The target was a cyclic nucleotide-binding domain-containing protein from Alphaproteobacteria.

Target sequence: MLLVNSYRLHQMLQLVRDVKKSVNSDLSMEWLKPFMTERQCAAGEILFYKDEKAEDMLYIVSGRFKLVESGIVLPVGAIVGELGMLSPSNMRTQTLECVEAGLVLSVSYSKVEELYVQNPAFGFYFLRLSSARLFQNLETLQQQLNQQMASTAAPKPA

Starting nanobody, numbered sequentially along the chain: EVQLQASGGGLVQAGGSLRLSCAASRSISSFINMGWYRQAPGKQRELVASILYSGSTVYPDSVKGRFAISRDNAENTVYLQMNSLKPEDTAVYYCNTLNFQLQEFWGQGTQVTVSS

All structures and binding changes described here were computed, and none was checked by measurement.

Leu98Ile+Glu104Gly, in the nanobody's CDR3, ranked lower than the starting design, which remained the reference. Ile98 still lay against the target's Val61 and Val76 but no longer reached Gly77, while Gly104 gave up the glutamate's contact with Val76. Either loss could have mattered.

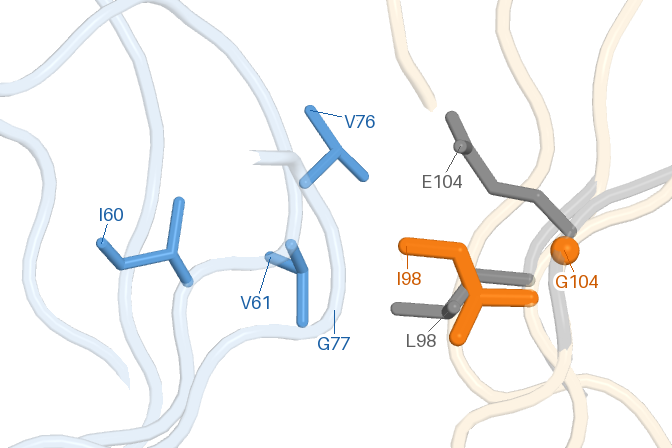
Leu98Ile+Glu104Gly near target Ile60, Val61, Val76 and Gly77, with old side chains gray, new ones orange and target residues blue. Here and below, any dashes link polar atoms that lie close in one sampled model; the text counts only contacts that most of the models share.

Phe100Asn, also in CDR3, was computed to be favorable and became the reference. The phenylalanine ring had rested on target Met29, Glu30 and Lys33. Asparagine kept the backbone hydrogen bond to Met29 and traded that packing for hydrogen bonds to Ser28 and Glu30, which plausibly suited this partly polar patch. The binder's Ser30 and Ile32 also picked up contacts with Lys33.

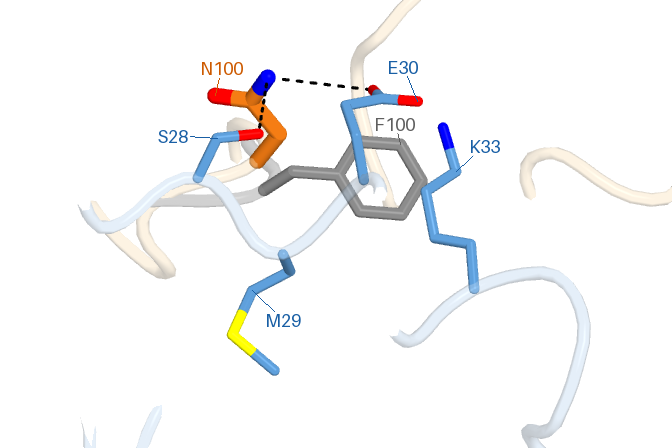
Phe100Asn beside target Ser28, Met29, Glu30 and Lys33.

For Ser50Asp+Tyr53Pro in CDR2, the predicted effect was strongly negative, and no reliable complex emerged. Ser50 had only grazed target Ser62, whereas Tyr53 had leaned on Lys33 and hydrogen-bonded to its backbone. Proline could not supply that side-chain bond, though the new charge at position 50 may also have contributed.

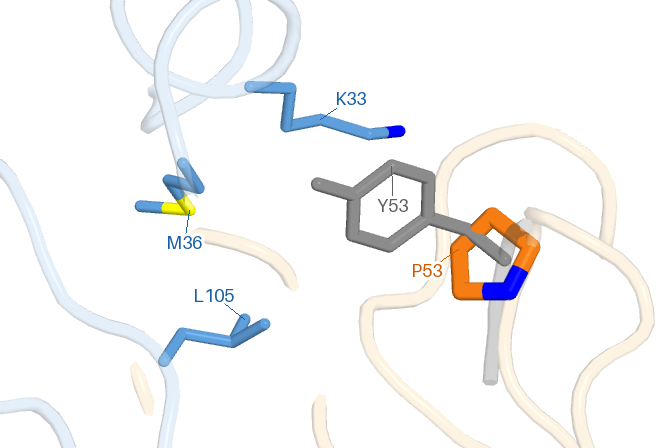
Tyr53Pro, overlaid on the reference pose, with target Lys33, Met36 and Leu105.

Ser50His+Asn100Phe ranked higher and took over as the reference. His50 both hydrogen-bonded to target Ser62 and pressed against it. The binder's Asn33 exchanged packing on Val61 for a hydrogen bond to its backbone, Val58 reached Ser62, and Ile32 shifted from Lys33 to Met29. Phe100 recovered its original contacts, while Ser30 lost its bond to Lys33. With position 100 restored, this mutant differed from the start only by His50, so the histidine accounted for its predicted advantage over the start.

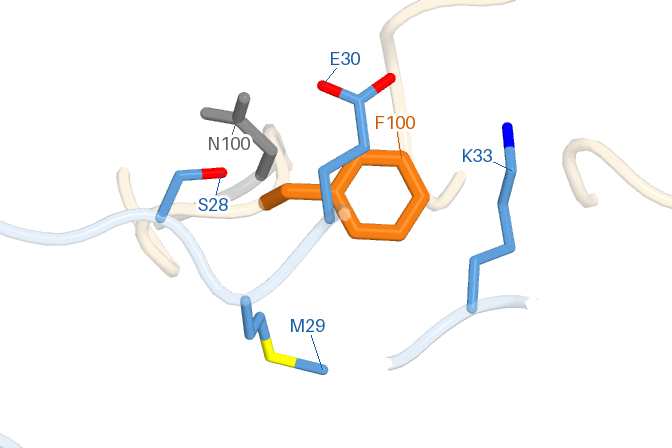
Asn100Phe among target Ser28, Met29, Glu30 and Lys33.

His50Glu was computed to be unfavorable. Glutamate preserved the hydrogen bond to target Ser62 but not the packing. The binder's Asn33 lost its bond to the Val61 backbone, and Val58 slid from Ser62 and Gly102 toward Gln40. A hydrogen bond alone apparently could not replace the ring.

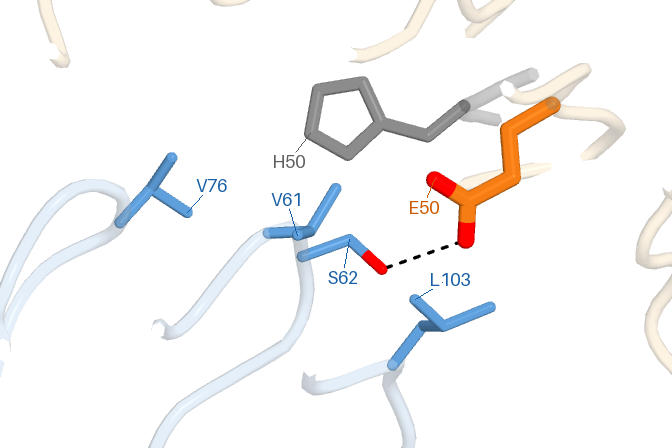
His50Glu with target Val61, Ser62, Val76 and Leu103.

His50Pro+Ser54Asn also ranked below the reference. Proline nestled against target Ser62 and Leu103 without a hydrogen bond, and the binder's Asn33 again lost its bond to Val61. Asn54 maintained the serine's hydrogen bond to target Glu38. The contacts pointed more toward position 50, although the substitutions were not separated.

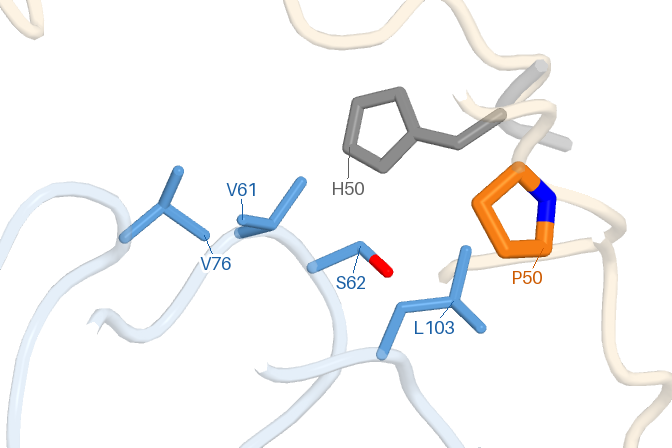
His50Pro near target Val61, Ser62, Val76 and Leu103.

Ser56His+Phe100Asn ranked far lower, with no dependable binding pose. Ser56 had hydrogen-bonded to target Glu38, and histidine may have been too bulky to take over that role. Asn100 had been favorable earlier, which cast suspicion on His56, but that earlier result came with serine at position 50.

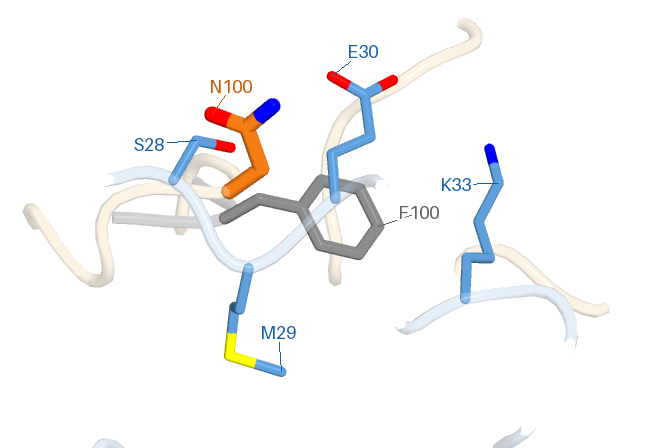
Phe100Asn, superimposed on the reference pose, beside target Ser28, Met29, Glu30 and Lys33.

The predicted effect of Leu52Lys+Leu102Ala was strongly negative, and the nanobody could not be placed with confidence. Leu52 in CDR2 had touched target Leu103, while Leu102 in CDR3 had covered Met29, Tyr59, Gly77 and Ile79. Adding charge at one nonpolar contact and trimming the other could each have been costly.

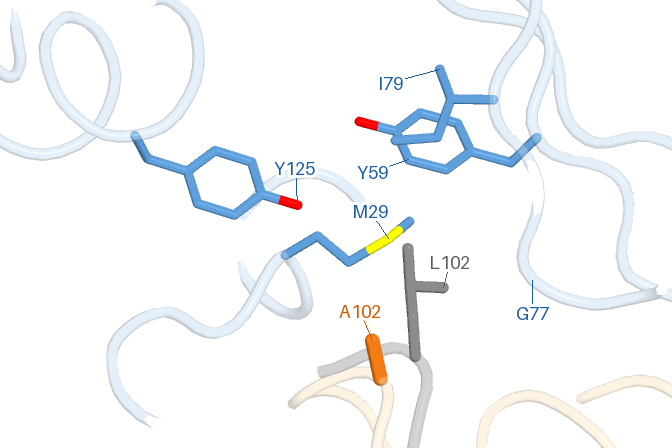
Leu102Ala, overlaid on the reference pose, with target Met29, Tyr59, Gly77, Ile79 and Tyr125.

His50Met+Leu102Ile was computed to be highly unfavorable and likewise left the pose uncertain. Methionine lacked the histidine's polar ring for engaging target Ser62. Isoleucine matched leucine in size but branched closer to the backbone, perhaps fitting poorly between Met29 and Ile79. Neither explanation was tested separately.

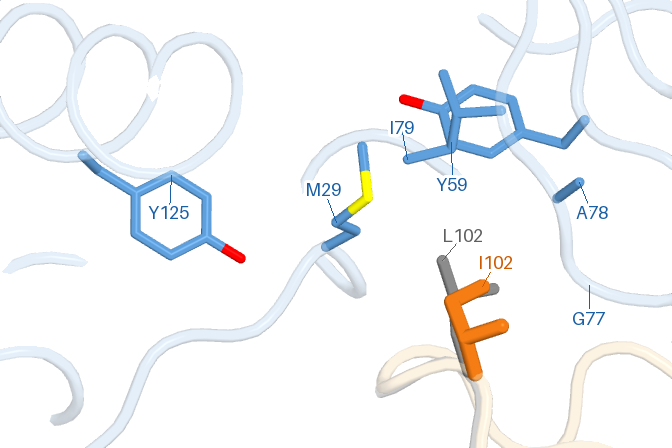
Leu102Ile near target Met29, Tyr59, Gly77, Ala78, Ile79 and Tyr125.

Val58Thr, in CDR2, ranked much lower. Valine had sat against target Ser62, Gly102 and Leu103, whereas threonine packed against Gln40 and hydrogen-bonded to it. The binder's Ile32 also lost Met29, and Asn33 lost its bond to Val61. Since valine and threonine have similar shapes, this site seemed to need a nonpolar surface more than an extra hydrogen bond.

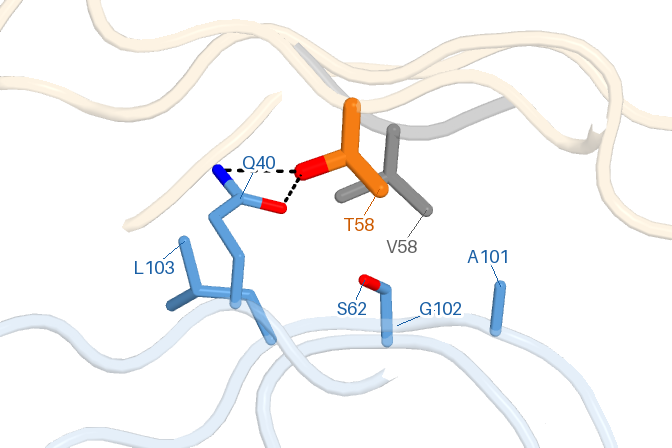
Val58Thr with target Gln40, Ser62, Ala101, Gly102 and Leu103.

Leu102Phe had a negative predicted effect. The ring still met target Met29, Tyr59 and Gly77 but missed Ile79, and the binder's Ile32 came away from Met29. A larger, flatter side chain appeared to fit this hydrophobic patch less well than leucine.

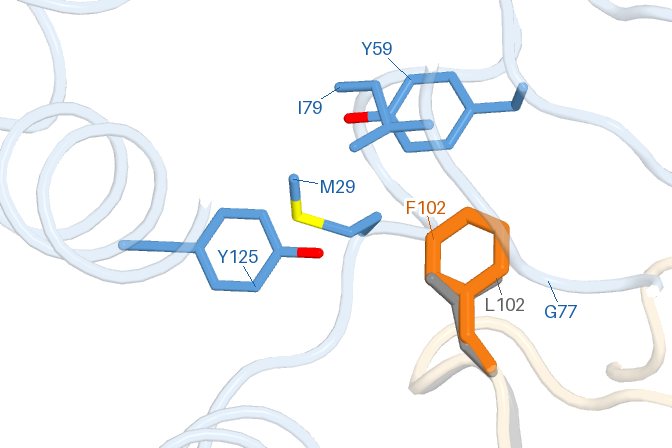
Leu102Phe among target Met29, Tyr59, Gly77, Ile79 and Tyr125.

Gln101Leu, next door in CDR3, fell far down the ranking and produced no trustworthy pose. Glutamine had lain against target Ser28 and had hydrogen-bonded to it in the starting design. A polar side chain may suit that spot, but so modest a contact did not explain the size of the drop.

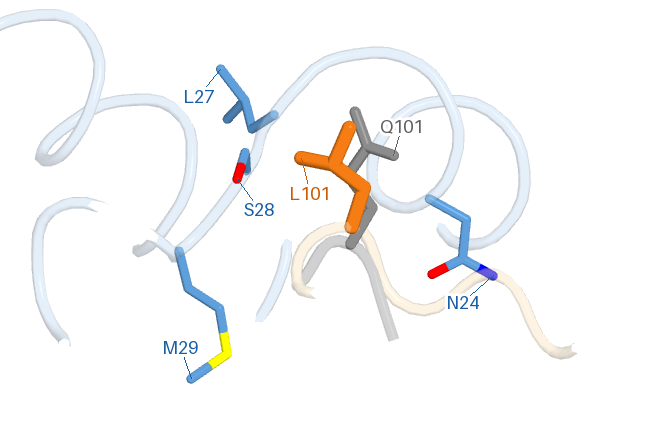
Gln101Leu, superimposed on the reference pose, near target Asn24, Leu27, Ser28 and Met29.

Ile32Leu+Gln103Arg was computed to be unfavorable. In CDR1, Leu32 met the same target residues as isoleucine had, Met29 and Val61. In CDR3, Gln103 had merely brushed Ser25, and arginine found no lasting partner. These small differences offered no clear reason for the result.

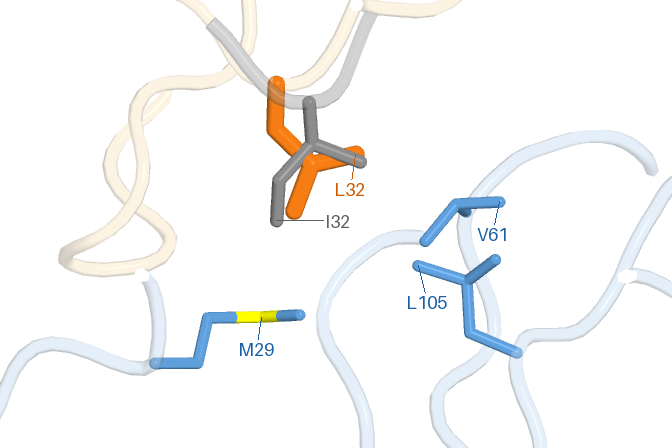
Ile32Leu with target Met29, Val61 and Leu105.

For Ser54Asn+Thr57Leu, the predicted effect was strongly negative. Both the hydrogen bond from position 54 to target Glu38 and the backbone bond from position 57 to Gln40 faded to glancing contacts, and the binder's Asn33 lost its bond to Val61. Asn54 had bonded to Glu38 in an earlier mutant, so Leu57 or the combination may have displaced this stretch of CDR2.

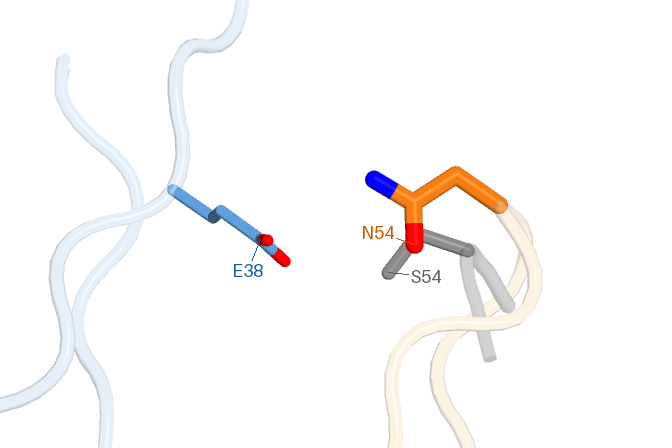
Ser54Asn beside target Glu38.

His50Trp+Leu52Trp ranked far below the reference, with no convincing complex. The original side chains had fitted against target Ser62 and Leu103, respectively. Placing such large rings close together in CDR2 probably crowded this surface, though the effect of each alone was unknown.

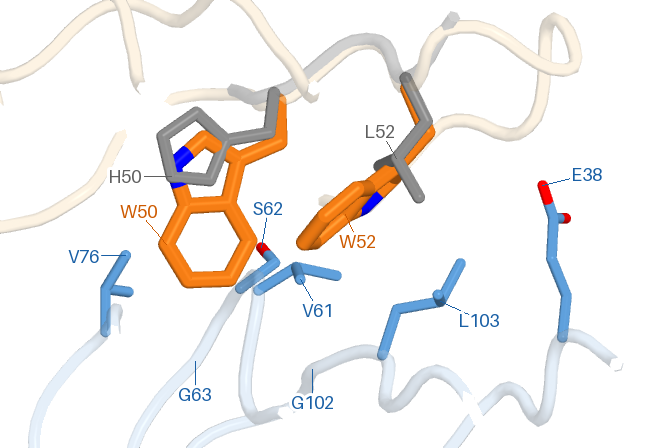
His50Trp+Leu52Trp, overlaid on the reference pose, with target Glu38, Val61, Ser62, Gly63, Val76, Gly102 and Leu103.

Tyr53Asn was computed to be highly unfavorable. Tyrosine had rested along target Lys33, which the shorter asparagine scarcely reached. A broad aromatic ring seemed valuable against the lysine's long carbon chain, consistent with the earlier Pro53 mutant.

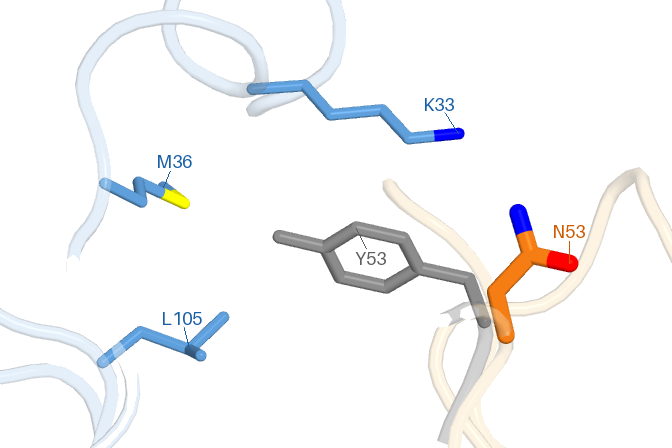
Tyr53Asn near target Lys33, Met36 and Leu105.

The best design overall was therefore the starting nanobody carrying only Ser50His. It ranked higher than the start, and its interface was predicted with moderate confidence.

Final sequence: EVQLQASGGGLVQAGGSLRLSCAASRSISSFINMGWYRQAPGKQRELVAHILYSGSTVYPDSVKGRFAISRDNAENTVYLQMNSLKPEDTAVYYCNTLNFQLQEFWGQGTQVTVSS

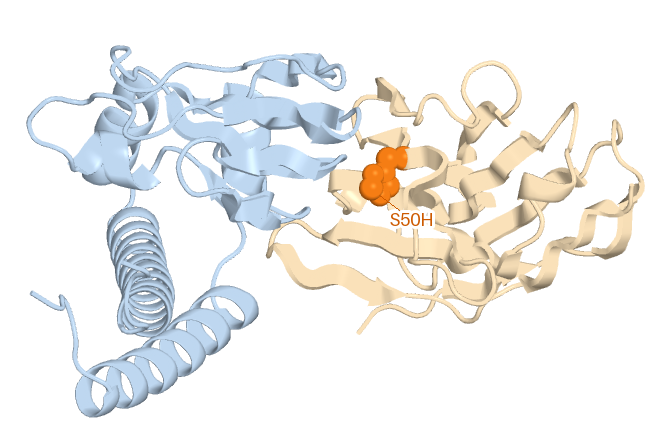
The final complex, with the target pale blue, the binder pale orange and the substituted His50 side chain as orange spheres.

Against this target, the predictions favored histidine at binder position 50, offering target Ser62 both packing and a hydrogen bond while binder Asn33 bonded to the Val61 backbone. They also favored a nonpolar Val58 against target Gly102 and Leu103, an aromatic Tyr53 along Lys33, a polar Gln101 beside Ser28, and Leu102 on the patch formed by Met29, Tyr59, Gly77 and Ile79. Position 100 bonded backbone to backbone with target Met29 as either phenylalanine or asparagine, although asparagine was favorable only in the starting background.

With less certainty, because these positions changed only in pairs, the predictions favored keeping the binder's Ser54 and Ser56 facing target Glu38, Thr57 at Gln40, and the aliphatic Ile32, Leu52 and Leu98. They argued against acidic residues at position 50, added polarity at 58, a small side chain at 53, leucine at 101, reshaping Leu102, and loading CDR2 with bulky rings.